# Minibinder substitutions against a family I36 peptidase inhibitor

The target is a family I36 peptidase inhibitor from Actinomadura.

Target sequence: MRNKLTRATARAAVLGASAALAAAAAPAAFAQDTAPAEGARVCVLKAGGGADCGSAAQRAAAGPWAIKVYQHPYYEGAEVTFYLPNGVSKCSGPFDVEYPYNIAHNDFWDNRISSVQSNDATNCNIKLYDGHDLTANQRGSTGFADYCRRLSQPSTCLYHTDPKNKAFDNVASSFIIS

Starting binder sequence: MKIELPPDTTAEEFKEFLREQLEKNKLSKELFEEVMKPKVMERILRRNREYNMGIVLDEDTGILYQKPKQ

Structure prediction before any mutation:
Amino acid sequence: MRNKLTRATARAAVLGASAALAAAAAPAAFAQDTAPAEGARVCVLKAGGGADCGSAAQRAAAGPWAIKVYQHPYYEGAEVTFYLPNGVSKCSGPFDVEYPYNIAHNDFWDNRISSVQSNDATNCNIKLYDGHDLTANQRGSTGFADYCRRLSQPSTCLYHTDPKNKAFDNVASSFIIS
Amino acid sequence: MKIELPPDTTAEEFKEFLREQLEKNKLSKELFEEVMKPKVMERILRRNREYNMGIVLDEDTGILYQKPKQ
């Protein structure tokens, strides 16, 4: 009894070559994303809240950068860099409301922040809020963070204050830099 | 459970603590690598002295943070 299975194995030779060459150990390859990329925004913080963003903000004589926020984990994707105002070199200290910032409802960045980092030289930290205008809403707020590689995983973060153990990926609609 | 280190924790004590917690899987490798950076560690330890703060690790969540001594 003979079973004529047409299990003809495809003989289409799989010659898809695959010599992916990525052996560039150049410093430039390591330093990817060190310069402003497409989708980078620059803002200068204003005392009392808000910021001056866009090309005019880039030309302003600002203090050092304080905080960067990123679209993706691990400091990747689109970014916003927040600079301290002219004549200000450091945040005033922990635990207060120094530079509140509201993300506009139709801004790309509303509910889009996935990682954050601070400039070690400025003593600045960031506390994220679920709602606009520092409103806690459903998810509340984070502690003040020095950095967070993945807001979805608070254990990848260094918090300056008690963080309340909340995942905050793509949640924030406002924040405090202080 | 939260483990607290006092405000006068030295850099060598903090490094040993971090290595121990990483080995016990109580601290993420990502966080360990960032905190071990010299400038980050110096900032943490300086802040401990300036504000009389300790360091807290929440073992249940792996979250590391600074806290006033009281």

All structures and outcomes here are computed, and none rests on a binding measurement.

## I63T and L64F

Both positions lie in the binder's third strand. Ile63 rests against target Pro154, Tyr159, Pro163 and Asn165, and Leu64 against target Leu158. The design is expected to be a weaker binder than the starting sequence, which remains the baseline. No reliable complex emerges. Threonine offers less nonpolar surface and phenylalanine needs more room, so either could disturb the fit.

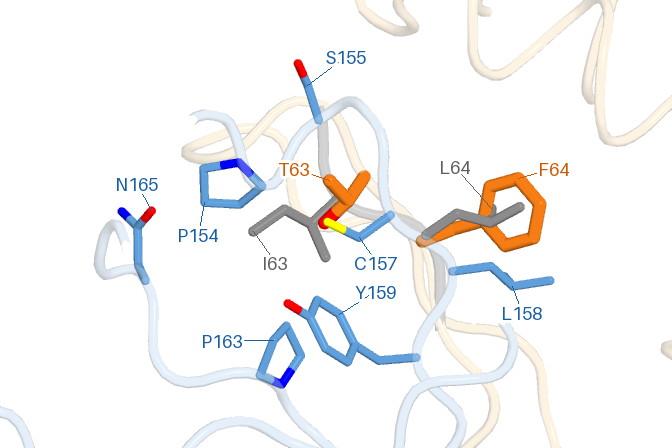
I63T and L64F near target Pro154, Leu158, Tyr159 and Pro163, with old side chains gray, new ones orange and target residues blue. Throughout, dashed lines are the polar contacts of just the one model drawn; the text follows the consensus of the predictions, so the two can differ.

## E34M and R47P

Glu34, in the binder's second helix, lies against target Tyr147 and pairs with Arg149. Arg47, in its third helix, forms a salt bridge with target Asp146 and hydrogen bonds to Asn123 and His160. Together the substitutions are predicted to impair binding, and the binder's placement becomes uncertain. Both charges disappear, and proline may also distort the helix.

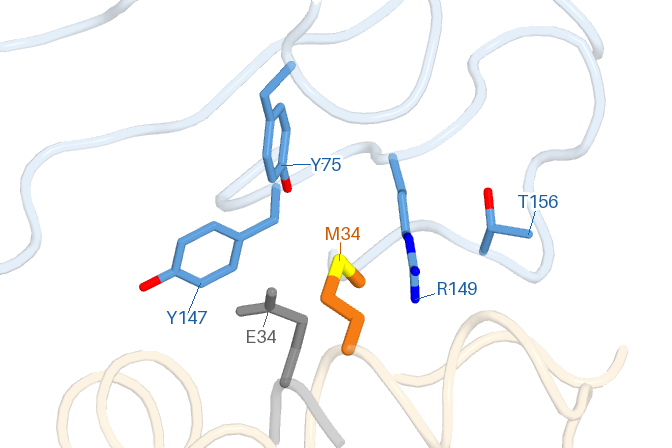
E34M with target Tyr75, Tyr147, Arg149 and Thr156.

## E34A and L64A

Alanine replaces binder Glu34, beside target Tyr147 and Arg149, and binder Leu64, beside target Leu158. The result is a poorer predicted binder with no dependable pose. Methyl groups probably cover too little of the target, though the two effects cannot be separated here.

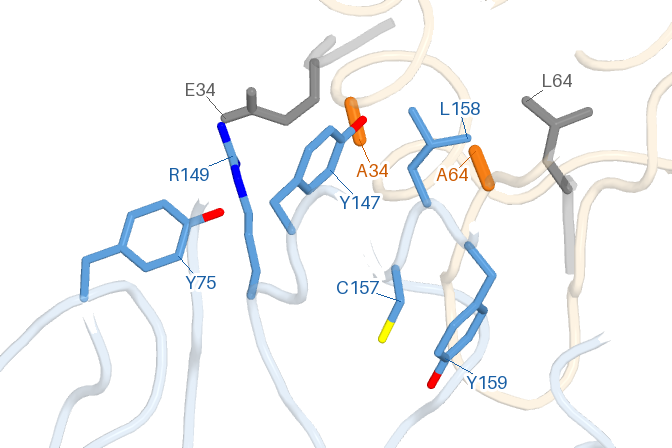
E34A and L64A laid onto the baseline pose, near target Tyr147, Arg149 and Leu158.

## E30F and Y51Q

Glu30, in the binder's second helix, hydrogen bonds to target Tyr74, touches Thr156 and pairs with Arg150. Binder Tyr51, in a loop, only grazes target Gly93, Pro94 and Asn123. This combination is computed to be unfavorable, and its binding mode is unresolved. Phenylalanine cannot reproduce the carboxylate's polar interactions, a plausible cause, although Y51Q may contribute.

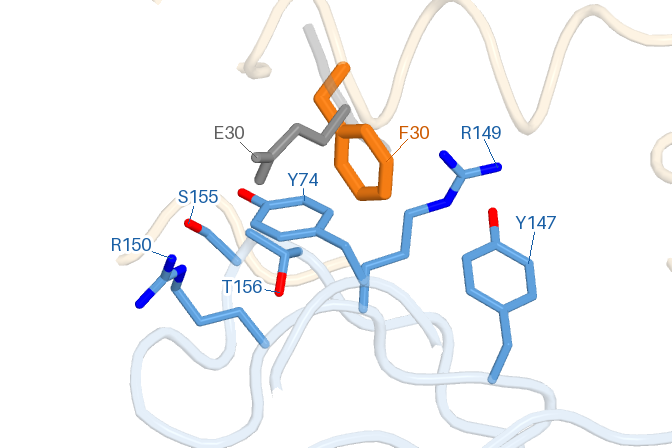
E30F with target Tyr74, Arg149, Arg150 and Thr156.

## V40M and Y51F

Val40, in the binder's third helix, makes glancing contact with target Asp120, Tyr147 and Leu158, while binder Tyr51 skims Gly93, Pro94 and Asn123. Predicted binding is essentially unchanged, so the baseline stays. Met40 settles against target Tyr147 and Phe51 brushes Asn123, but binder Thr61 and Ile63 lose touch with target Asn165. The gain and losses may offset each other.

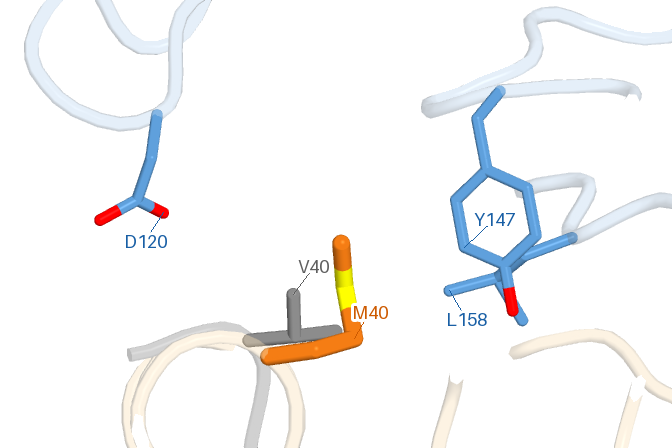
V40M with target Asp120, Tyr147 and Leu158.

## E30R

This substitution reverses the charge of binder Glu30, the partner of target Tyr74 and Arg150. It is predicted to impair binding, and no convincing arrangement is found. Arginine would bring positive charge close to target Arg149 and Arg150, which suggests that this position needs an acid.

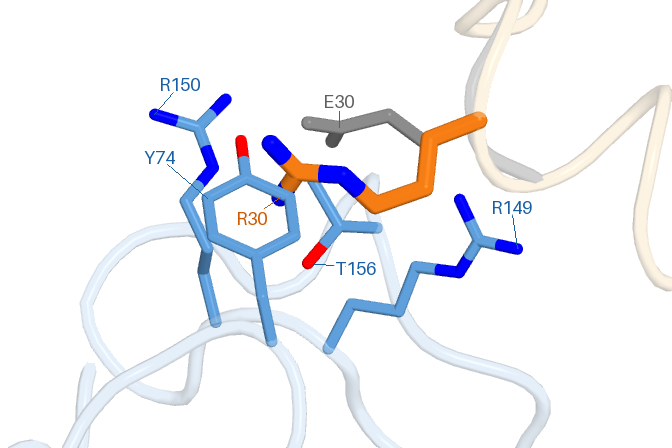
E30R laid onto the baseline pose, with target Tyr74, Arg149, Arg150 and Thr156.

## L64A

Binder Leu64, which sits against target Leu158, is now shortened on its own. A weaker binder is expected, again without a trustworthy pose. The leucine's nonpolar bulk probably helps seat the strand. Its loss could also account for the earlier E34A and L64A result, which therefore says little about position 34.

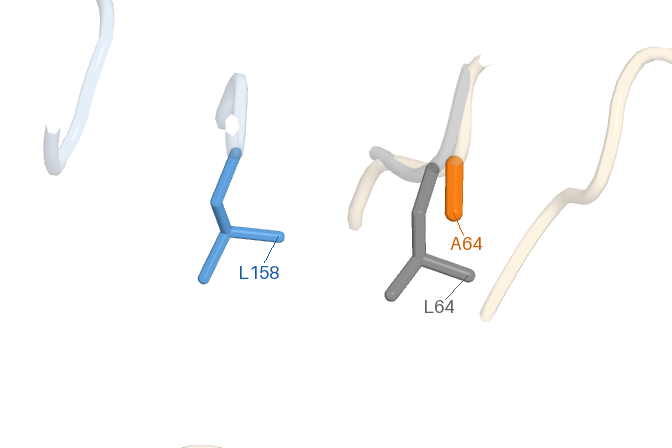
L64A with target Leu158.

## K39R and I44V

In the binder's third helix, Lys39 just reaches target Asp120 and Ile44 leans on target Leu158. The pair is predicted to improve binding and becomes the baseline.

Arg39 lies more fully against Asp120, while the smaller Val44 only skims Leu158. Binder Arg43 gains contact with target Asn123 as binder Arg47 loses its hydrogen bond to that residue. Arginine's broad, positive end may suit the acidic surface, but neither substitution is tested alone.

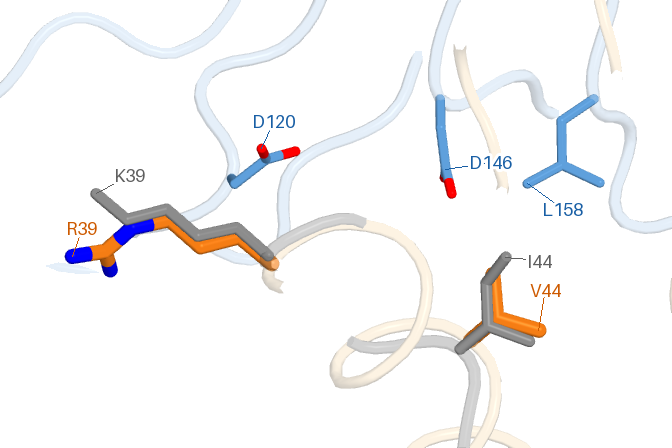
K39R and I44V with target Asp120, Asp146 and Leu158.

## Y51F and T61P

In the new baseline, binder Tyr51 hydrogen bonds to the backbone of target Ser92 and rests on Pro94. Binder Thr61, also in a loop, touches target Asn165. The design is computed to be strongly unfavorable and has no well-defined pose. Proline may strain the loop leading into the third strand. Y51F appeared in a neutral design earlier, but it now removes a hydrogen bond and could share responsibility.

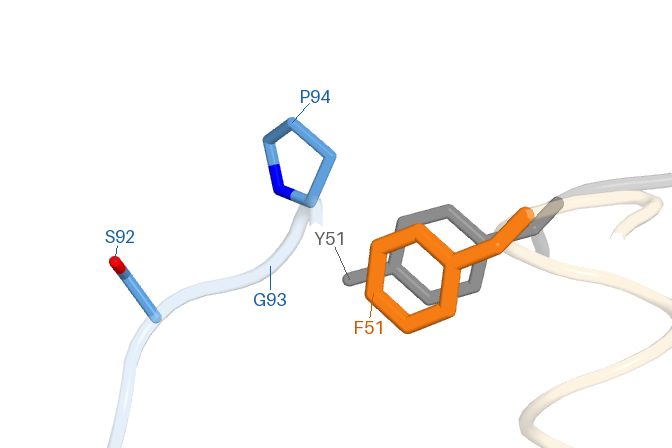
Y51F with target Ser92, Gly93 and Pro94.

## L64H

Binder Leu64 makes only light contact with target Cys157, Leu158 and Tyr159 in this baseline. Histidine here gives a much poorer predicted binder that cannot be placed reliably. Such light contacts hardly explain so large an effect. A polar ring may fit badly beside Leu158 or unsettle the binder's own packing.

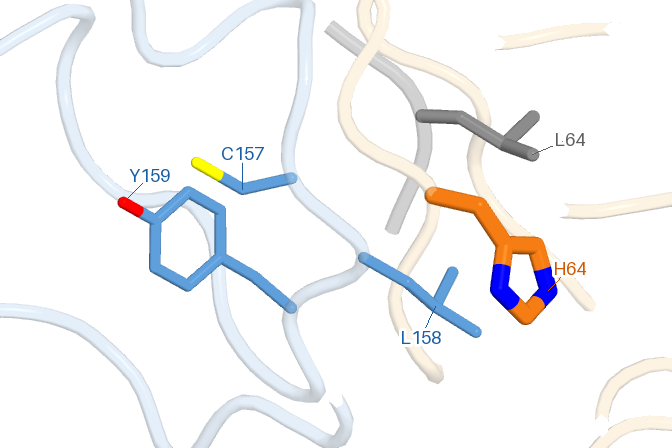
L64H laid onto the baseline pose, with target Cys157, Leu158 and Tyr159.

## E34G and P68V

Binder Glu34 still meets target Tyr147 and Arg149, and Pro68, in the binder's third strand, touches target Phe95. These substitutions are predicted to impair binding, leaving the complex poorly defined. Glycine removes the side chain and tends to loosen helices, while valine lacks proline's backbone restraint. Either could matter.

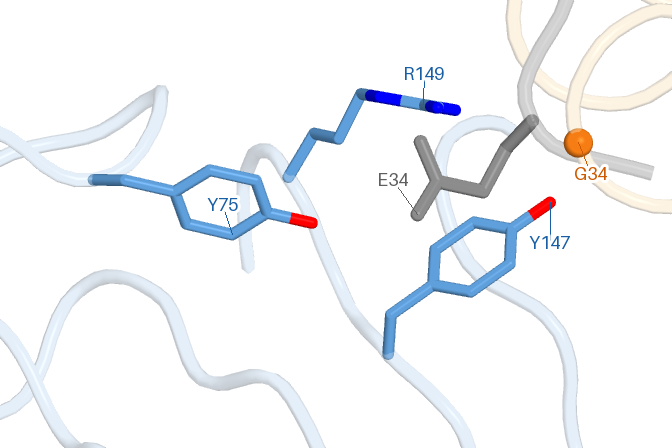
E34G with target Tyr75, Tyr147 and Arg149.

## E33G and R47N

Glu33, in the binder's second helix, forms a salt bridge with target Arg149. Binder Arg47 pairs with target Asp146 and both hydrogen bonds to and lies against His160. The design is expected to be a far weaker binder, and no credible pose results. Neither replacement is charged, and asparagine probably lacks the reach of arginine, so both helices may lose their hold.

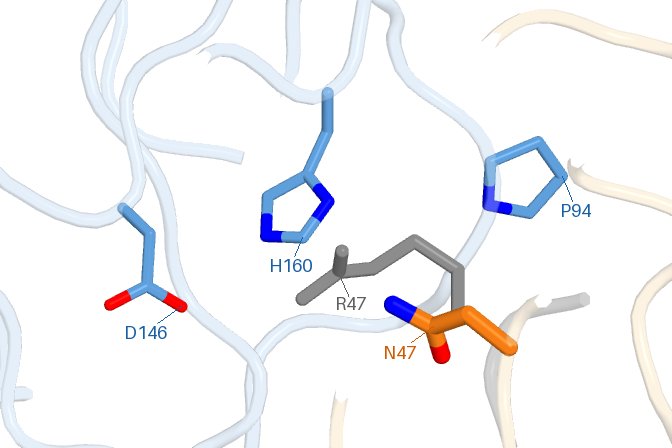
R47N with target Pro94, Asp146 and His160.

## E30D

Binder Glu30, which contacts target Tyr74, Thr156 and Arg150, is shortened by one methylene group. This is predicted to improve binding greatly, and the design becomes the baseline.

Asp30 keeps the Tyr74 hydrogen bond and the Thr156 contact, but its salt bridge is now with Arg149, which it also lies against. Binder Glu34 packs against Arg149 too, while binder Pro68 leaves target Phe95. The shorter, less flexible acid appears to fit this basic patch better, consistent with the charge preference suggested by E30R.

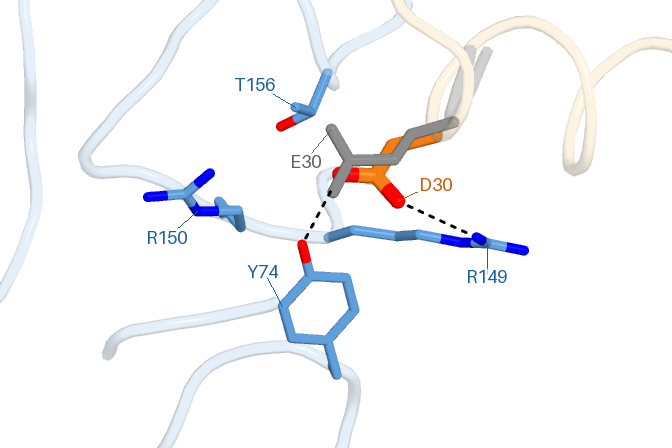
E30D with target Tyr74, Arg149, Arg150 and Thr156.

## E34I and Q66M

Binder Glu34 now hydrogen bonds to target Tyr75, pairs with Arg149 and lies against both of them and Tyr147. Gln66, in the binder's third strand, rests on target His160 and shares a backbone hydrogen bond with Tyr159. The combination is computed to be highly favorable and is carried forward as the baseline.

Ile34 gives up the polar interactions and packs against target Tyr147, Arg149 and Leu158. Met66 keeps the glutamine's contacts. Binder Lys37 moves onto target Tyr147 and no longer sits close to the like-charged Arg149. Binder Arg43 trades a hydrogen bond to target Ser118 for one to the Asp120 backbone, and binder Arg47 reaches target Phe95.

With binder Asp30 and Glu33 already pairing with Arg149, position 34 may be more useful as nonpolar packing, although Q66M could supply part of the gain. The earlier E34M design does not contradict this, since it also carried R47P.

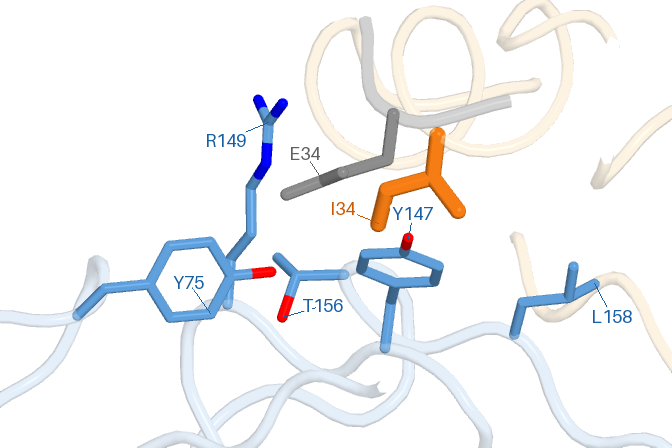
E34I with target Tyr75, Tyr147, Arg149 and Leu158.

## K37N and M66I

Lys37, in the loop between the binder's second and third helices, pairs with target Asp120 and lies against Tyr147. Binder Met66 contacts target Tyr159 and His160. The result is a much poorer predicted binder, and the baseline stands.

Asn37 has no lasting contact with the target, whereas Ile66 retains the methionine's interactions. New contacts from binder Arg43 to target Asn123 and binder Arg47 to target Asn125 do not compensate. Losing the lysine's charge and reach is the likelier cause, but M66I cannot be excluded.

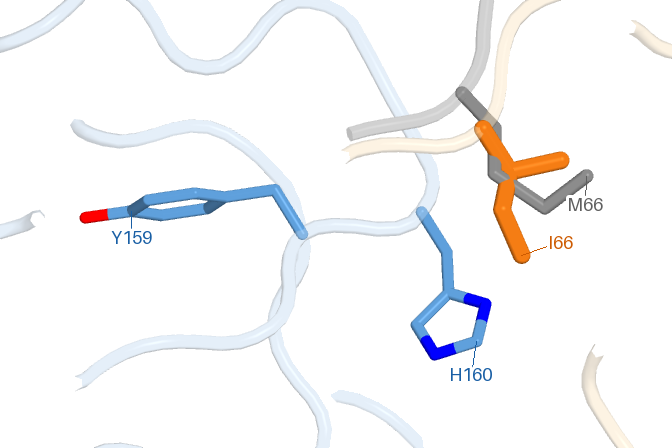
M66I with target Tyr159 and His160.

## The final design

The best design carries E30D, E34I, K39R, I44V and Q66M. It is expected to be a much stronger binder than the starting sequence, and its interface is modelled with confidence.

Final binder sequence: MKIELPPDTTAEEFKEFLREQLEKNKLSKDLFEIVMKPRVMERVLRRNREYNMGIVLDEDTGILYMKPKQ

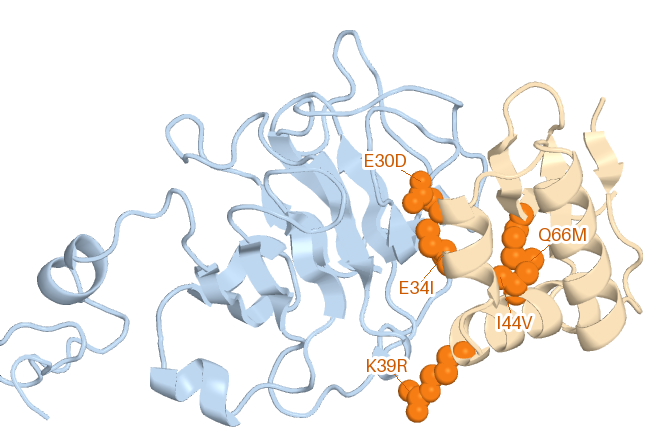
The final complex, with the target pale blue, the binder pale orange and side chains that differ from the start as orange spheres.

## What the target wants from a binder

The predictions favor acids facing target Arg149. The clearest case is aspartate at binder position 30, which also hydrogen bonds to target Tyr74, with binder Glu33 alongside. Around target Asp120, Asp146 and His160, they favor long basic side chains: the best design has Lys37, Arg39, Arg43 and Arg47, though none is tested alone.

Between these charged patches, target Tyr147 and Leu158 appear to suit aliphatic side chains, supplied by binder Leu31, Ile34, Val35, Val40 and Leu64. The binder's third strand extends the interface, with Ile63 and Tyr65 against target Tyr159 and Pro163, and Met66 against His160 while its backbone bonds to Tyr159.

Single substitutions argue against a positive charge at binder position 30 and against alanine or histidine at 64. Paired substitutions give less direct grounds for avoiding glycine or proline in the contact helices, proline at 61, and short neutral residues in place of Lys37 or Arg47.